A binder to this site on the phosphocarrier protein HPr from Paenibacillus faced a mixed chemical problem. Exposed leucines and methionines offered nonpolar surface to bury, but beside them lay glutamines and charged residues, which need hydrogen-bond partners when stripped of water.

Target sequence: MRVHDVTVPEDLQPDHLQRIAQQASQFRSDIKIKFENERIQLDAKSLLGMMMLPLRRGTRVTVLAQGNDEEEALERIASLLERQEWRS

Starting antibody Fv: VH: QVQLVQSGAEVKKPGASVKVSCKGSGYTFTDILMHWVRQAPGQRLEWIGEISPLYGYPYYNQKFKGRVTLTVDISASTAYMELSSLRSEDTAVYYCARLLADDDIPLALDVWGQGTLVTVSS VL: DVVMTQSPLSLPVTPGEPASISCRSSQSLLGDGGTNLFNWYLQKPGQSPQLLIYGASNRFSGVPDRFSGSGSGTDFTLKISRVEAEDVGVYYCMQSFLYPYTFGQGTKVEIK

A model of the two together, with the target as the first chain:
């Protein structure tokens, strides 16, 4: 299992959330997004799940990836939350 | 049968508040996001905000932030929209609608309430 | 905010004839997965809006096949192959690509 802390730089838009869910679904690893101050984890592969808690500017989350491709999965999803690799 | 049933019409004076209810039935209330949309006479539809019924976390159109509060009562399968500091420009029909979000139907408002007319007049 | 612009705003039709409504967005609504975050609604007289088309081109459950949607990116079209009396009302396009969600001005379809 690999983890990476992210501070969301801007409110994530519906398109961004759809892209995160779609990209996460390409990996075999389980990918969760955990809110720092909550015991709630979101399944990064579920668009509906990603919409259930707003990822506003300044939200602190931990990305967790576990599986055969966990390192690549972690990097990809953390980058999408930070908006650095939208069009990689 | 999935249904959203809203509270009845309201007449308010400027400066007052209104709270509109929206009761969902025929589905698991906590599984689907609830949205609020309004339509002033002769105007386009205007999105007010959304709320996650499972966690009670709202997201607002910035136009309404500070005046609108979205809440839910899970035990009653009911969402609420409260709008404060009412002005005549807030006269509109207010709708609740649920957002269907899955891989096959991304981000569509599939079921709407019947609407609640709120009239703001002196 | 994404601006949604419909044309025409008023569309008088003869029953049995085709109708076409256009909607243009101020930016692309095409997601990276090839799905447009764009929907069409119909508001019949005295009723709440109802979903017709989602993802630009997919008919919602129960919507007659005389309705079709096309387009991608910034330009979208709703077509009615043969207008029926029950098709009167105001048609709205909507984008769900960015917050806040925004609608077009509406196209009022009515029988001549």
């Amino acid at each position: 299992m690999r983890v990476h802390d992210v501070t969301v730089p801007e409110d994530l838009q519906p398109d961004h959330l759809q892209r995160i869910a779609q990209q996460a679904s390409q990996f075999r690893s389980d990918i969760k997004i955990k809110f720092e101050n909550e015991r709630i984890q979101l399944d990064a592969k579920s668009l509906l799940g990603m919409m259930m808690l707003p990822l506003r500017r300044g939200t602190r989350v931990t990305v967790l990836a576990q599986g055969n491709d966990e390192e690549e999965a972690l990097e990809r999803i953390a980058s999408l939350l930070e908006r650095q690799e939208w069009r990689s | 049968q999935v249904q959203l049933v809203q509270s009845g019409a309201e007449v308010k004076k400027p400066g007052a508040s209104v709270k509109v209810s929206c009761k969902g039935s025929g589905y698991t209330f906590t599984d689907i996001l609830m949205h609020w949309v309004r339509q002033a006479p002769g105007q386009r539809l205007e999105w007010i905000g959304e709320i996650s019924p499972l966690y009670g976390y709202p997201y607002y159109n910035q136009k309404f932030k500070g005046r609108v509060t979205l809440t839910v009562d899970i035990s009653a399968s009911t969402a609420y929209m409260e709008l404060s500091s009412l002005r005549s420009e807030d006269t509109a029909v207010y709708y609740c609608a649920r957002l269907l979000a899955d891989d096959d139907i991304p981000l569509a408002l599939d079921v709407w309430g019947q609407g609640t007319l709120v009239t703001v007049s002196s | 905010d994404v601006v949604m612009t419909q044309s025409p705003l008023s569309l008088p039709v003869t029953p049995g004839e085709p109708a076409s409504i256009s909607c243009r967005s101020s930016q692309s609504l095409l997601g990276d997965g090839g799905t447009n975050l764009f929907n069409w609604y119909l508001q019949k007289p005295g009723q709440s809006p109802q979903l017709l088309i989602y993802g630009a081109s997919n008919r919602f459950s129960g919507v007659p096949d005389r309705f079709s949607g096309s387009g991608s990116g910034t330009d979208f079209t709703l077509k009615i192959s043969r207008v029926e009396a029950e098709d009167v009302g105001v048609y709205y396009c909507m984008q769900s690509f960015l917050y806040p969600y925004t609608f077009g001005q509406g196209t009022k379809v009515e029988i001549k």

Every structure and binding outcome here came from prediction, and none was measured. Binder residues carry the prefix VH or VL and are numbered sequentially along each chain; unprefixed residues belong to HPr. Each mutant was compared with the parent sequence, meaning the best design up to that point.

## VL Tyr99Thr

Of the two, the parent sequence and the VL Tyr99Thr mutant, the better predicted binder was by far the parent. In CDR-L3, the tyrosine had rested against Gln13 and Pro14 while its backbone hydrogen-bonded to Gln13. The mutant could not be placed reliably, but threonine was probably too small to replace the ring.

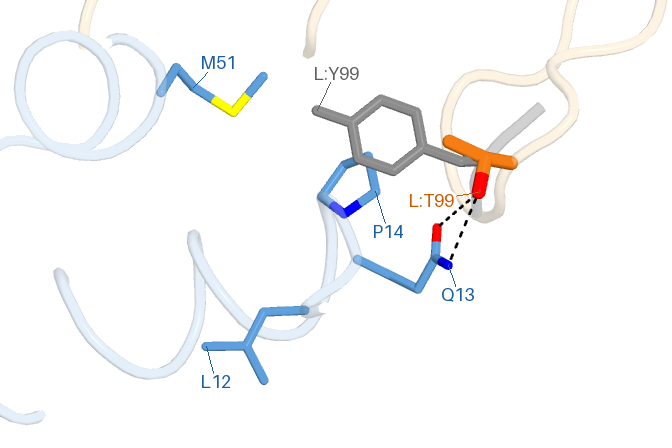
VL Tyr99Thr, with the old side chain gray, the new one orange, and HPr Leu12, Gln13, Pro14 and Met51 blue. Here and below, any dashes link polar atoms that lie close in one sampled model; a bond that most other predictions lack is treated as absent in the text.

## VH Tyr59His/VL Tyr101Val

The verdict on VH Tyr59His/VL Tyr101Val was that predicted binding deteriorated sharply. VH Tyr59 had hydrogen-bonded to Asp11, and VL Tyr101 had lain against Pro14. Shorter side chains may have reached neither partner, although without a dependable model or separate edits the blame could not be divided.

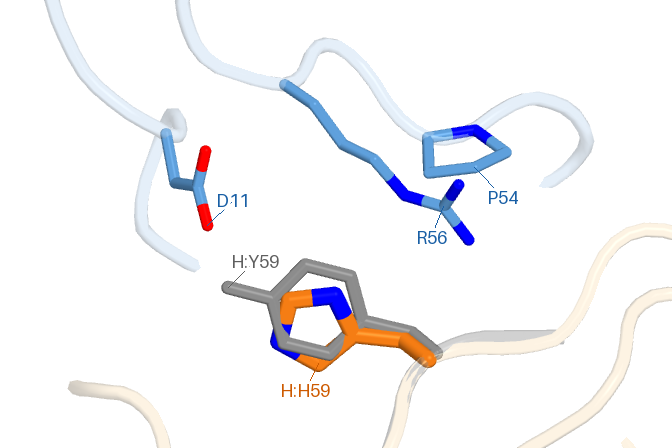
VH Tyr59His, laid onto the parent's pose, near Asp11, Pro54 and Arg56.

## VH Ile32Met

In simulations of the complex, the VH Ile32Met mutant was predicted to bind about as favorably as the parent sequence, which was retained. Isoleucine in CDR-H1 only grazed Met52, and methionine grazed Leu48 as well. This peripheral position apparently accepted either nonpolar side chain.

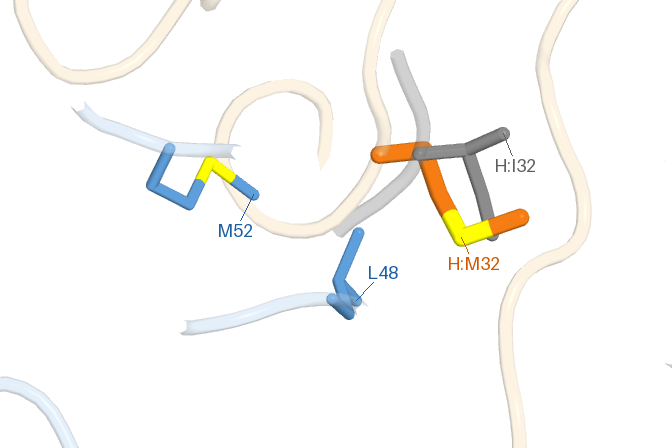
VH Ile32Met beside Leu48 and Met52.

## VL Asp32Tyr

VL Asp32Tyr strengthened predicted binding and entered the parent sequence. The CDR-L1 aspartate had formed a salt bridge with Arg19. Tyrosine instead lay along Arg19, Gln22 and Gln23, and its backbone hydrogen-bonded to Gln18. Broader coverage of this helix seemingly outweighed losing both the salt bridge and a hydrogen bond from VH Tyr57 to Glu38.

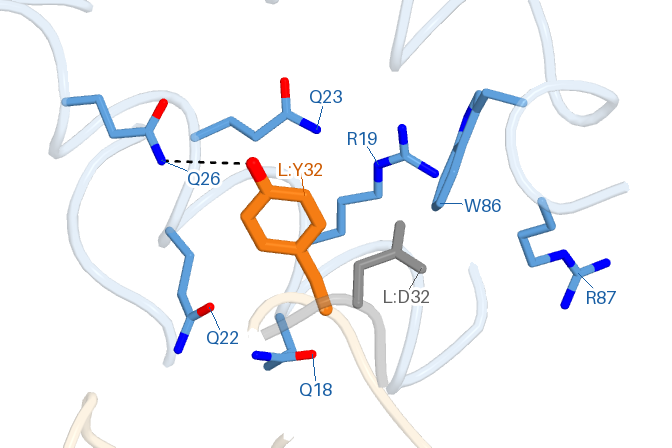
VL Asp32Tyr with Gln18, Arg19, Gln22 and Gln23.

## VH Pro106Gly

With VH Pro106Gly, the modelled Fv may well have bound just as before, and the edit was not kept. The CDR-H3 proline had brushed Leu47; glycine brushed both Leu47 and Gln18. The VH Asp103 backbone gained a hydrogen bond to Gln22 while VL Tyr32 lost its bond to Gln18, among other shifts that apparently cancelled.

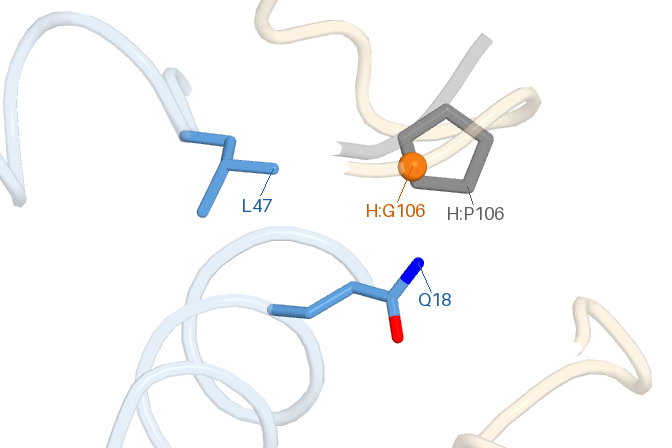
VH Pro106Gly near Gln18 and Leu47.

## VH Pro106Ile

It seemed that VH Pro106Ile left predicted affinity about where it was, so the parent sequence stood. Isoleucine found no lasting partner on HPr. VH Leu33 gained contact with Met52 and VH Ile105 with Gln22, but VH Ala101 left Leu47, suggesting a rearrangement without net benefit.

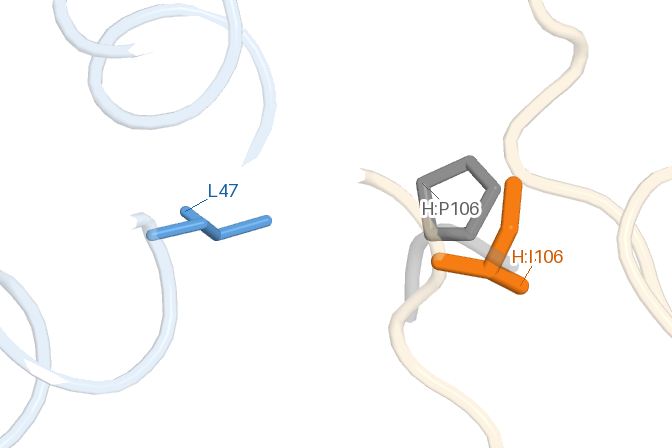
VH Pro106Ile near Leu47.

## VH Ala101Tyr

Between the parent sequence and the VH Ala101Tyr mutant, the parent was much the better predicted binder. The CDR-H3 alanine had nestled against Leu47 and Leu48, whereas tyrosine met only Leu48. New contacts formed elsewhere, but VL Tyr32 lost its bond to Gln18. The ring probably forced a close-fitting interface to shift.

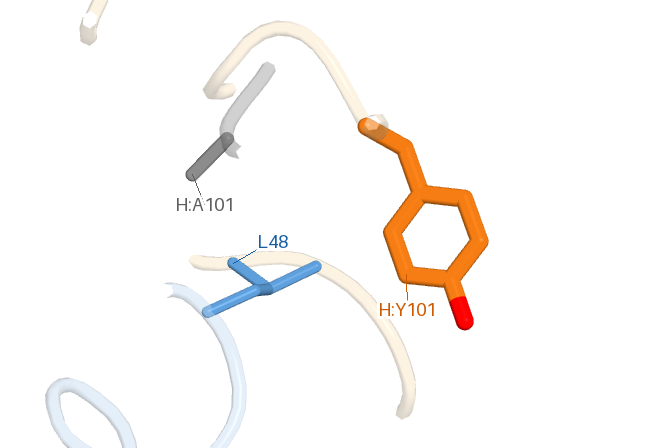
VH Ala101Tyr beside Leu48, with the parent laid onto the new pose.

## VH Ser52Asp/VL Leu98Glu

For VH Ser52Asp/VL Leu98Glu, the upshot was that computed binding deteriorated severely. VH Ser52 had hydrogen-bonded to the Met52 backbone, and VL Leu98 had leaned on Gln13. No trustworthy arrangement emerged for the mutant. Burying either new carboxylate could have been costly, but their effects were not separated.

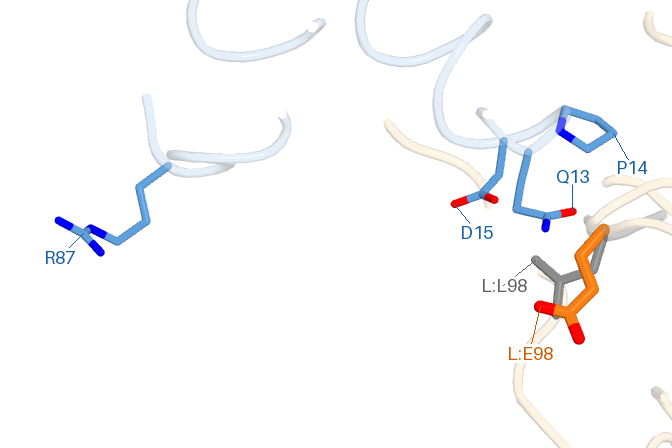
VL Leu98Glu with Gln13, Pro14, Asp15 and Arg87.

## VH Ser52Asn/Asp103Glu

In simulations, the VH Ser52Asn/Asp103Glu mutant was predicted to bind less favorably than the parent sequence. Asparagine preserved the bond to the Met52 backbone, but VH Tyr55 lost contact with Met52. Glutamate gave up the aspartate's faint contacts with Gln22 and Ser25. Either enlargement might have disturbed the fit.

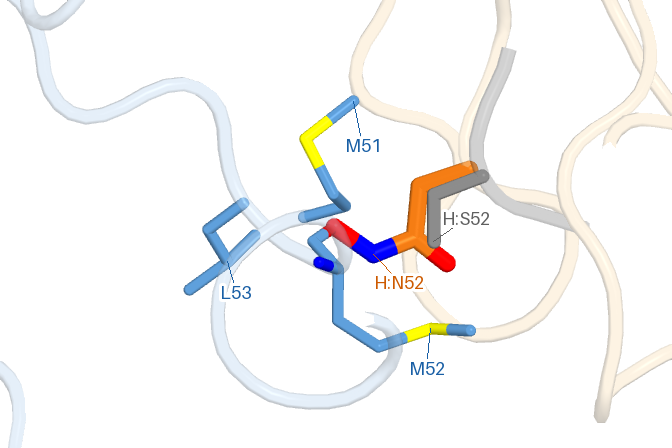
VH Ser52Asn beside Met51, Met52 and Leu53.

## VH Tyr57Ala/Ile105Gly

VH Tyr57Ala/Ile105Gly strengthened modelled binding, and both edits were carried forward. In CDR-H2, alanine kept the contact with Pro54 but relinquished Leu53; in CDR-H3, glycine skimmed Leu47 where isoleucine had made no stable contact. VH Leu33 and VH Pro53 settled against Met52, and VH Leu54 replaced VH Tyr55 at Ile40, although VH Ala101 left Leu47 and Leu48. Removing bulk may have let the loops reseat, but neither edit could be credited alone.

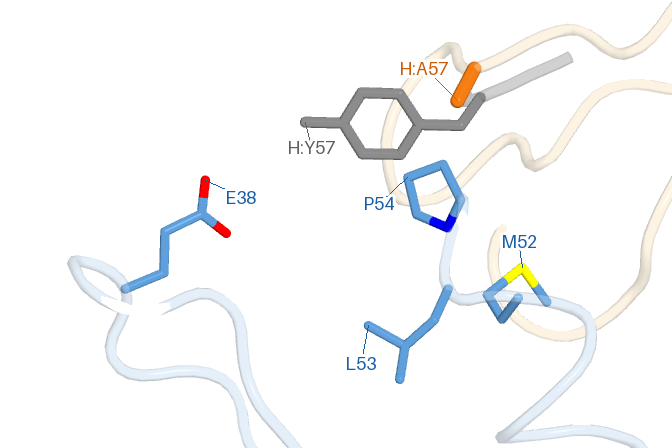
VH Tyr57Ala with Glu38, Met52, Leu53 and Pro54.

## VH Leu107His

With VH Leu107His, the Fv was expected to bind far less avidly. Histidine touched the same Pro14, Leu47 and Met51 as the CDR-H3 leucine, while VL Tyr32 lost its bond to Gln18 amid other shifts. A flat, polar ring was probably a poor match for these nonpolar neighbors.

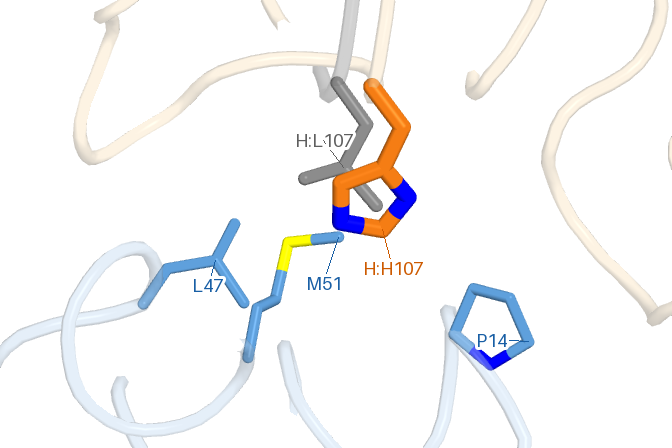
VH Leu107His among Pro14, Leu47 and Met51.

## VL Tyr99Leu

It appeared that VL Tyr99Leu left computed affinity much lower. Leucine retained the backbone bond to Gln13 and the contact with Pro14, but no longer lay against Gln13, and CDR-H2 contacts also shifted. Together with the threonine result, this suggested that the position needed tyrosine's broad ring.

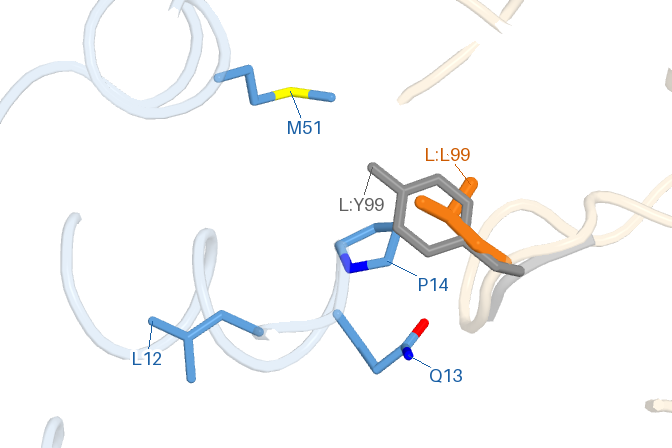
VL Tyr99Leu with Leu12, Gln13, Pro14 and Met51.

## VH Pro106Gly revisited

Of the parent sequence and its VH Pro106Gly mutant, the better predicted binder was now the mutant, which became the new parent. Glycine itself only brushed Leu47. However, VH Ala101 regained Leu47 and Leu48, and VH Leu99 moved from Leu48 to Met51, while VH Asp103 let go of Ser46. The previously neutral edit now adjoined VH Gly105, and consecutive glycines may have freed the loop to fit more closely.

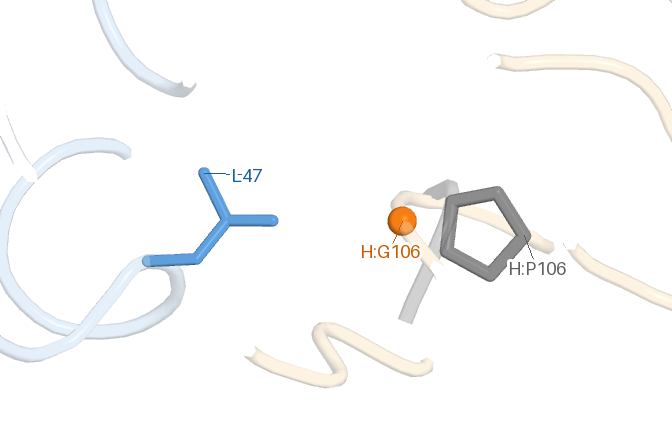
VH Pro106Gly beside Leu47.

## VH Asp103Val

The takeaway for VH Asp103Val was that predicted binding held steady, and aspartate stayed. It had hydrogen-bonded to the Leu47 backbone and, through its own backbone, to Gln22. Valine instead touched Ala21 and Gln22 and made a backbone bond to Gln18, while VH Asp104 bonded to Gln22. The trade was apparently even.

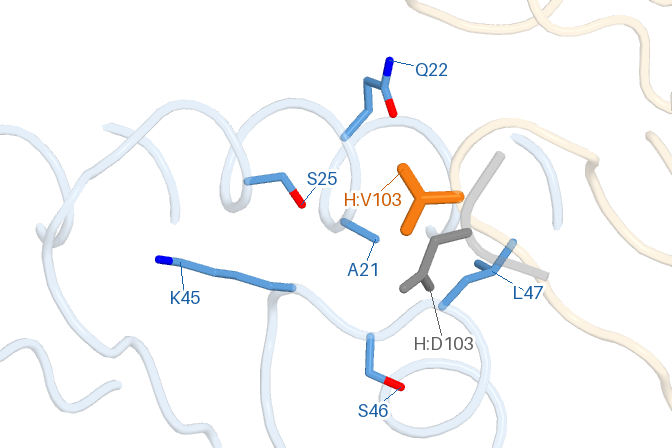
VH Asp103Val near Ala21, Gln22, Ser46 and Leu47.

## VH Ala101Leu

In the simulated complex, the VH Ala101Leu mutant was predicted to bind far less favorably than the parent sequence. Leucine still met Leu47 and Leu48, but VH Leu33 lost Met51, VH Leu54 lost Ile40 and VH Tyr55 lost Phe35, and gains elsewhere did not compensate. As with tyrosine, extra bulk probably displaced neighboring loops.

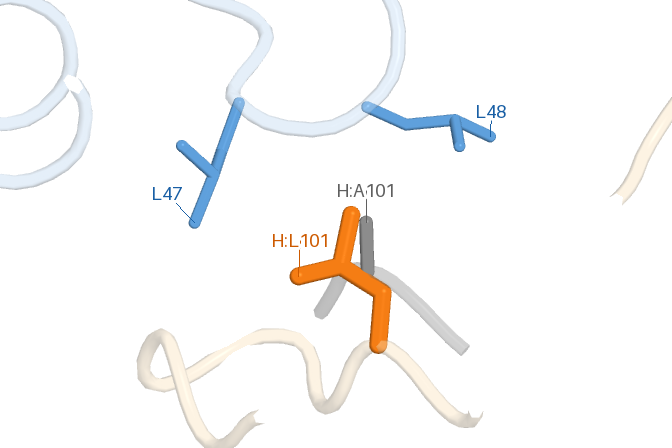
VH Ala101Leu beside Leu47 and Leu48.

## VL Tyr32His

VL Tyr32His weakened predicted binding. Histidine kept the contact with Arg19 and hydrogen-bonded to Asp15, but gave up Gln18, Gln22 and Gln23. VH Asp103 also lost its bond to Gln22. Like the original aspartate, histidine seemed to cover too little of the helix.

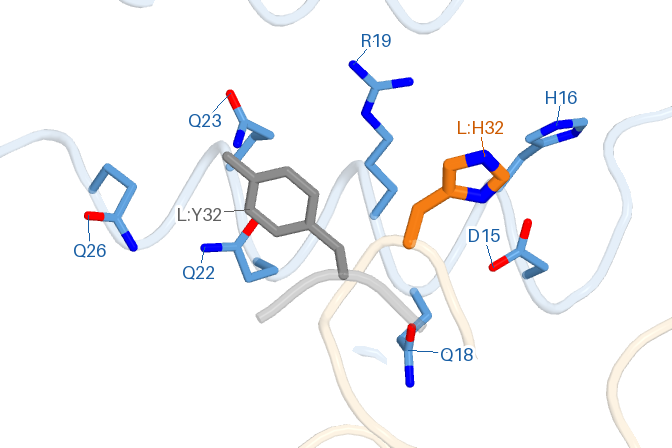
VL Tyr32His with Asp15, Gln18, Arg19, Gln22 and Gln23.

## VL Leu37Tyr

With VL Leu37Tyr, the Fv was predicted to bind much less avidly. The CDR-L1 leucine had fitted against Asp15 and Gln18, whereas tyrosine kept only Gln18. The ring may have been the wrong shape, though this modest change in contacts did not explain so large a loss.

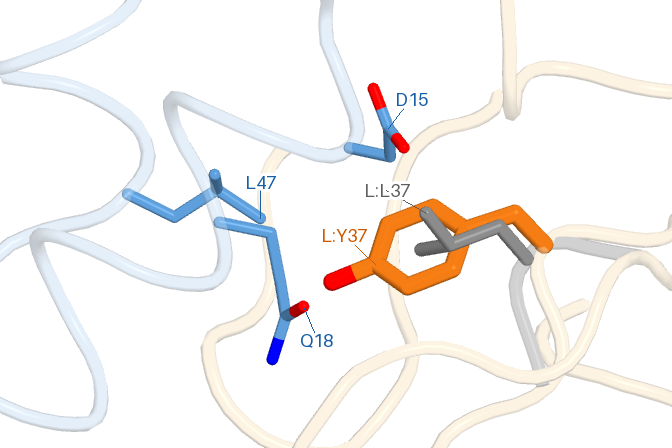
VL Leu37Tyr near Asp15, Gln18 and Leu47.

## VL Thr35Ser/Phe97Leu

It seemed that VL Thr35Ser/Phe97Leu left modelled affinity lower. Serine lost threonine's glancing contacts with Gln18 and Gln22. Leucine preserved phenylalanine's contact and backbone-to-backbone bond with Asp15, but VL Leu37 slipped off that residue. Either smaller side chain might have loosened the local packing.

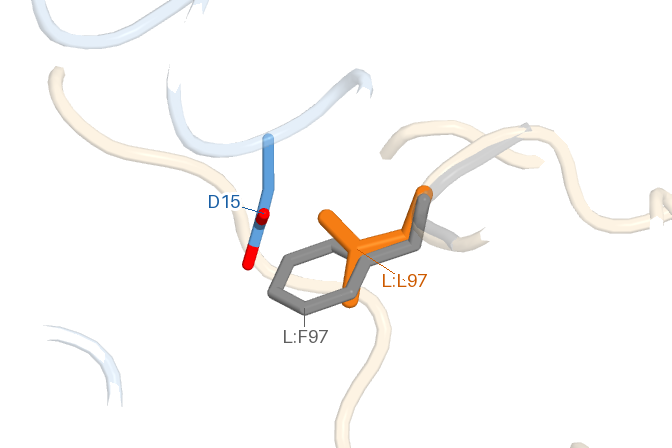
VL Phe97Leu beside Asp15.

## The final design

The best design combined VL Asp32Tyr with VH Tyr57Ala/Ile105Gly/Pro106Gly. It was predicted to bind far better than the starting Fv, through a confidently modelled interface.

Final sequence: VH: QVQLVQSGAEVKKPGASVKVSCKGSGYTFTDILMHWVRQAPGQRLEWIGEISPLYGAPYYNQKFKGRVTLTVDISASTAYMELSSLRSEDTAVYYCARLLADDDGGLALDVWGQGTLVTVSS VL: DVVMTQSPLSLPVTPGEPASISCRSSQSLLGYGGTNLFNWYLQKPGQSPQLLIYGASNRFSGVPDRFSGSGSGTDFTLKISRVEAEDVGVYYCMQSFLYPYTFGQGTKVEIK

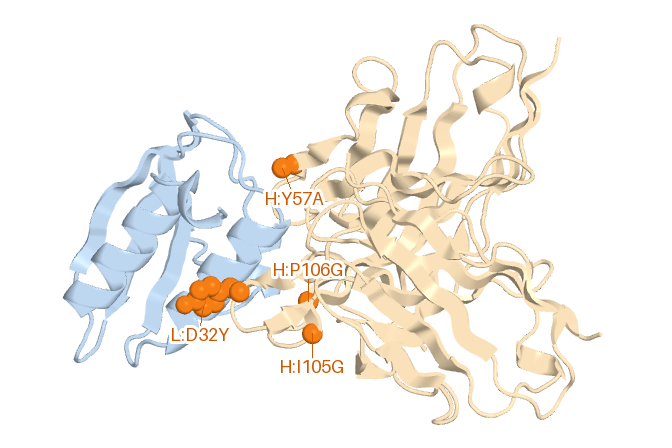
The final complex, with HPr pale blue, the Fv pale orange, and side chains that differ from the start as orange spheres.

## What HPr asked of a binder

Over the nonpolar patch, the predictions favored hydrophobic side chains of closely matched size: VH Leu107 against Pro14, Leu47 and Met51, and small VH Ala101 against Leu47 and Leu48. VH Leu33, VH Leu54 and VH Tyr55 surrounded Met52, whose backbone bonded to VH Ser52. Glycine at VH 106 helped only once VH Ala57 and VH Gly105 were present.

Along the polar side, the predictions favored VL Tyr32 across Arg19, Gln22 and Gln23, VL Tyr99 over Gln13 and Pro14, and VL Leu37 against Asp15 and Gln18. The case for keeping VH Ser52, VH Tyr59, VL Phe97, VL Leu98 and VL Tyr101 was less certain, because these were changed only in paired edits. VH 32 tolerated methionine, and VH 103 tolerated valine.

The predictions argued against bulk at VH 101, a polar ring at VH 107, tyrosine at VL 37, and smaller replacements for the tyrosines at VL 32 and VL 99.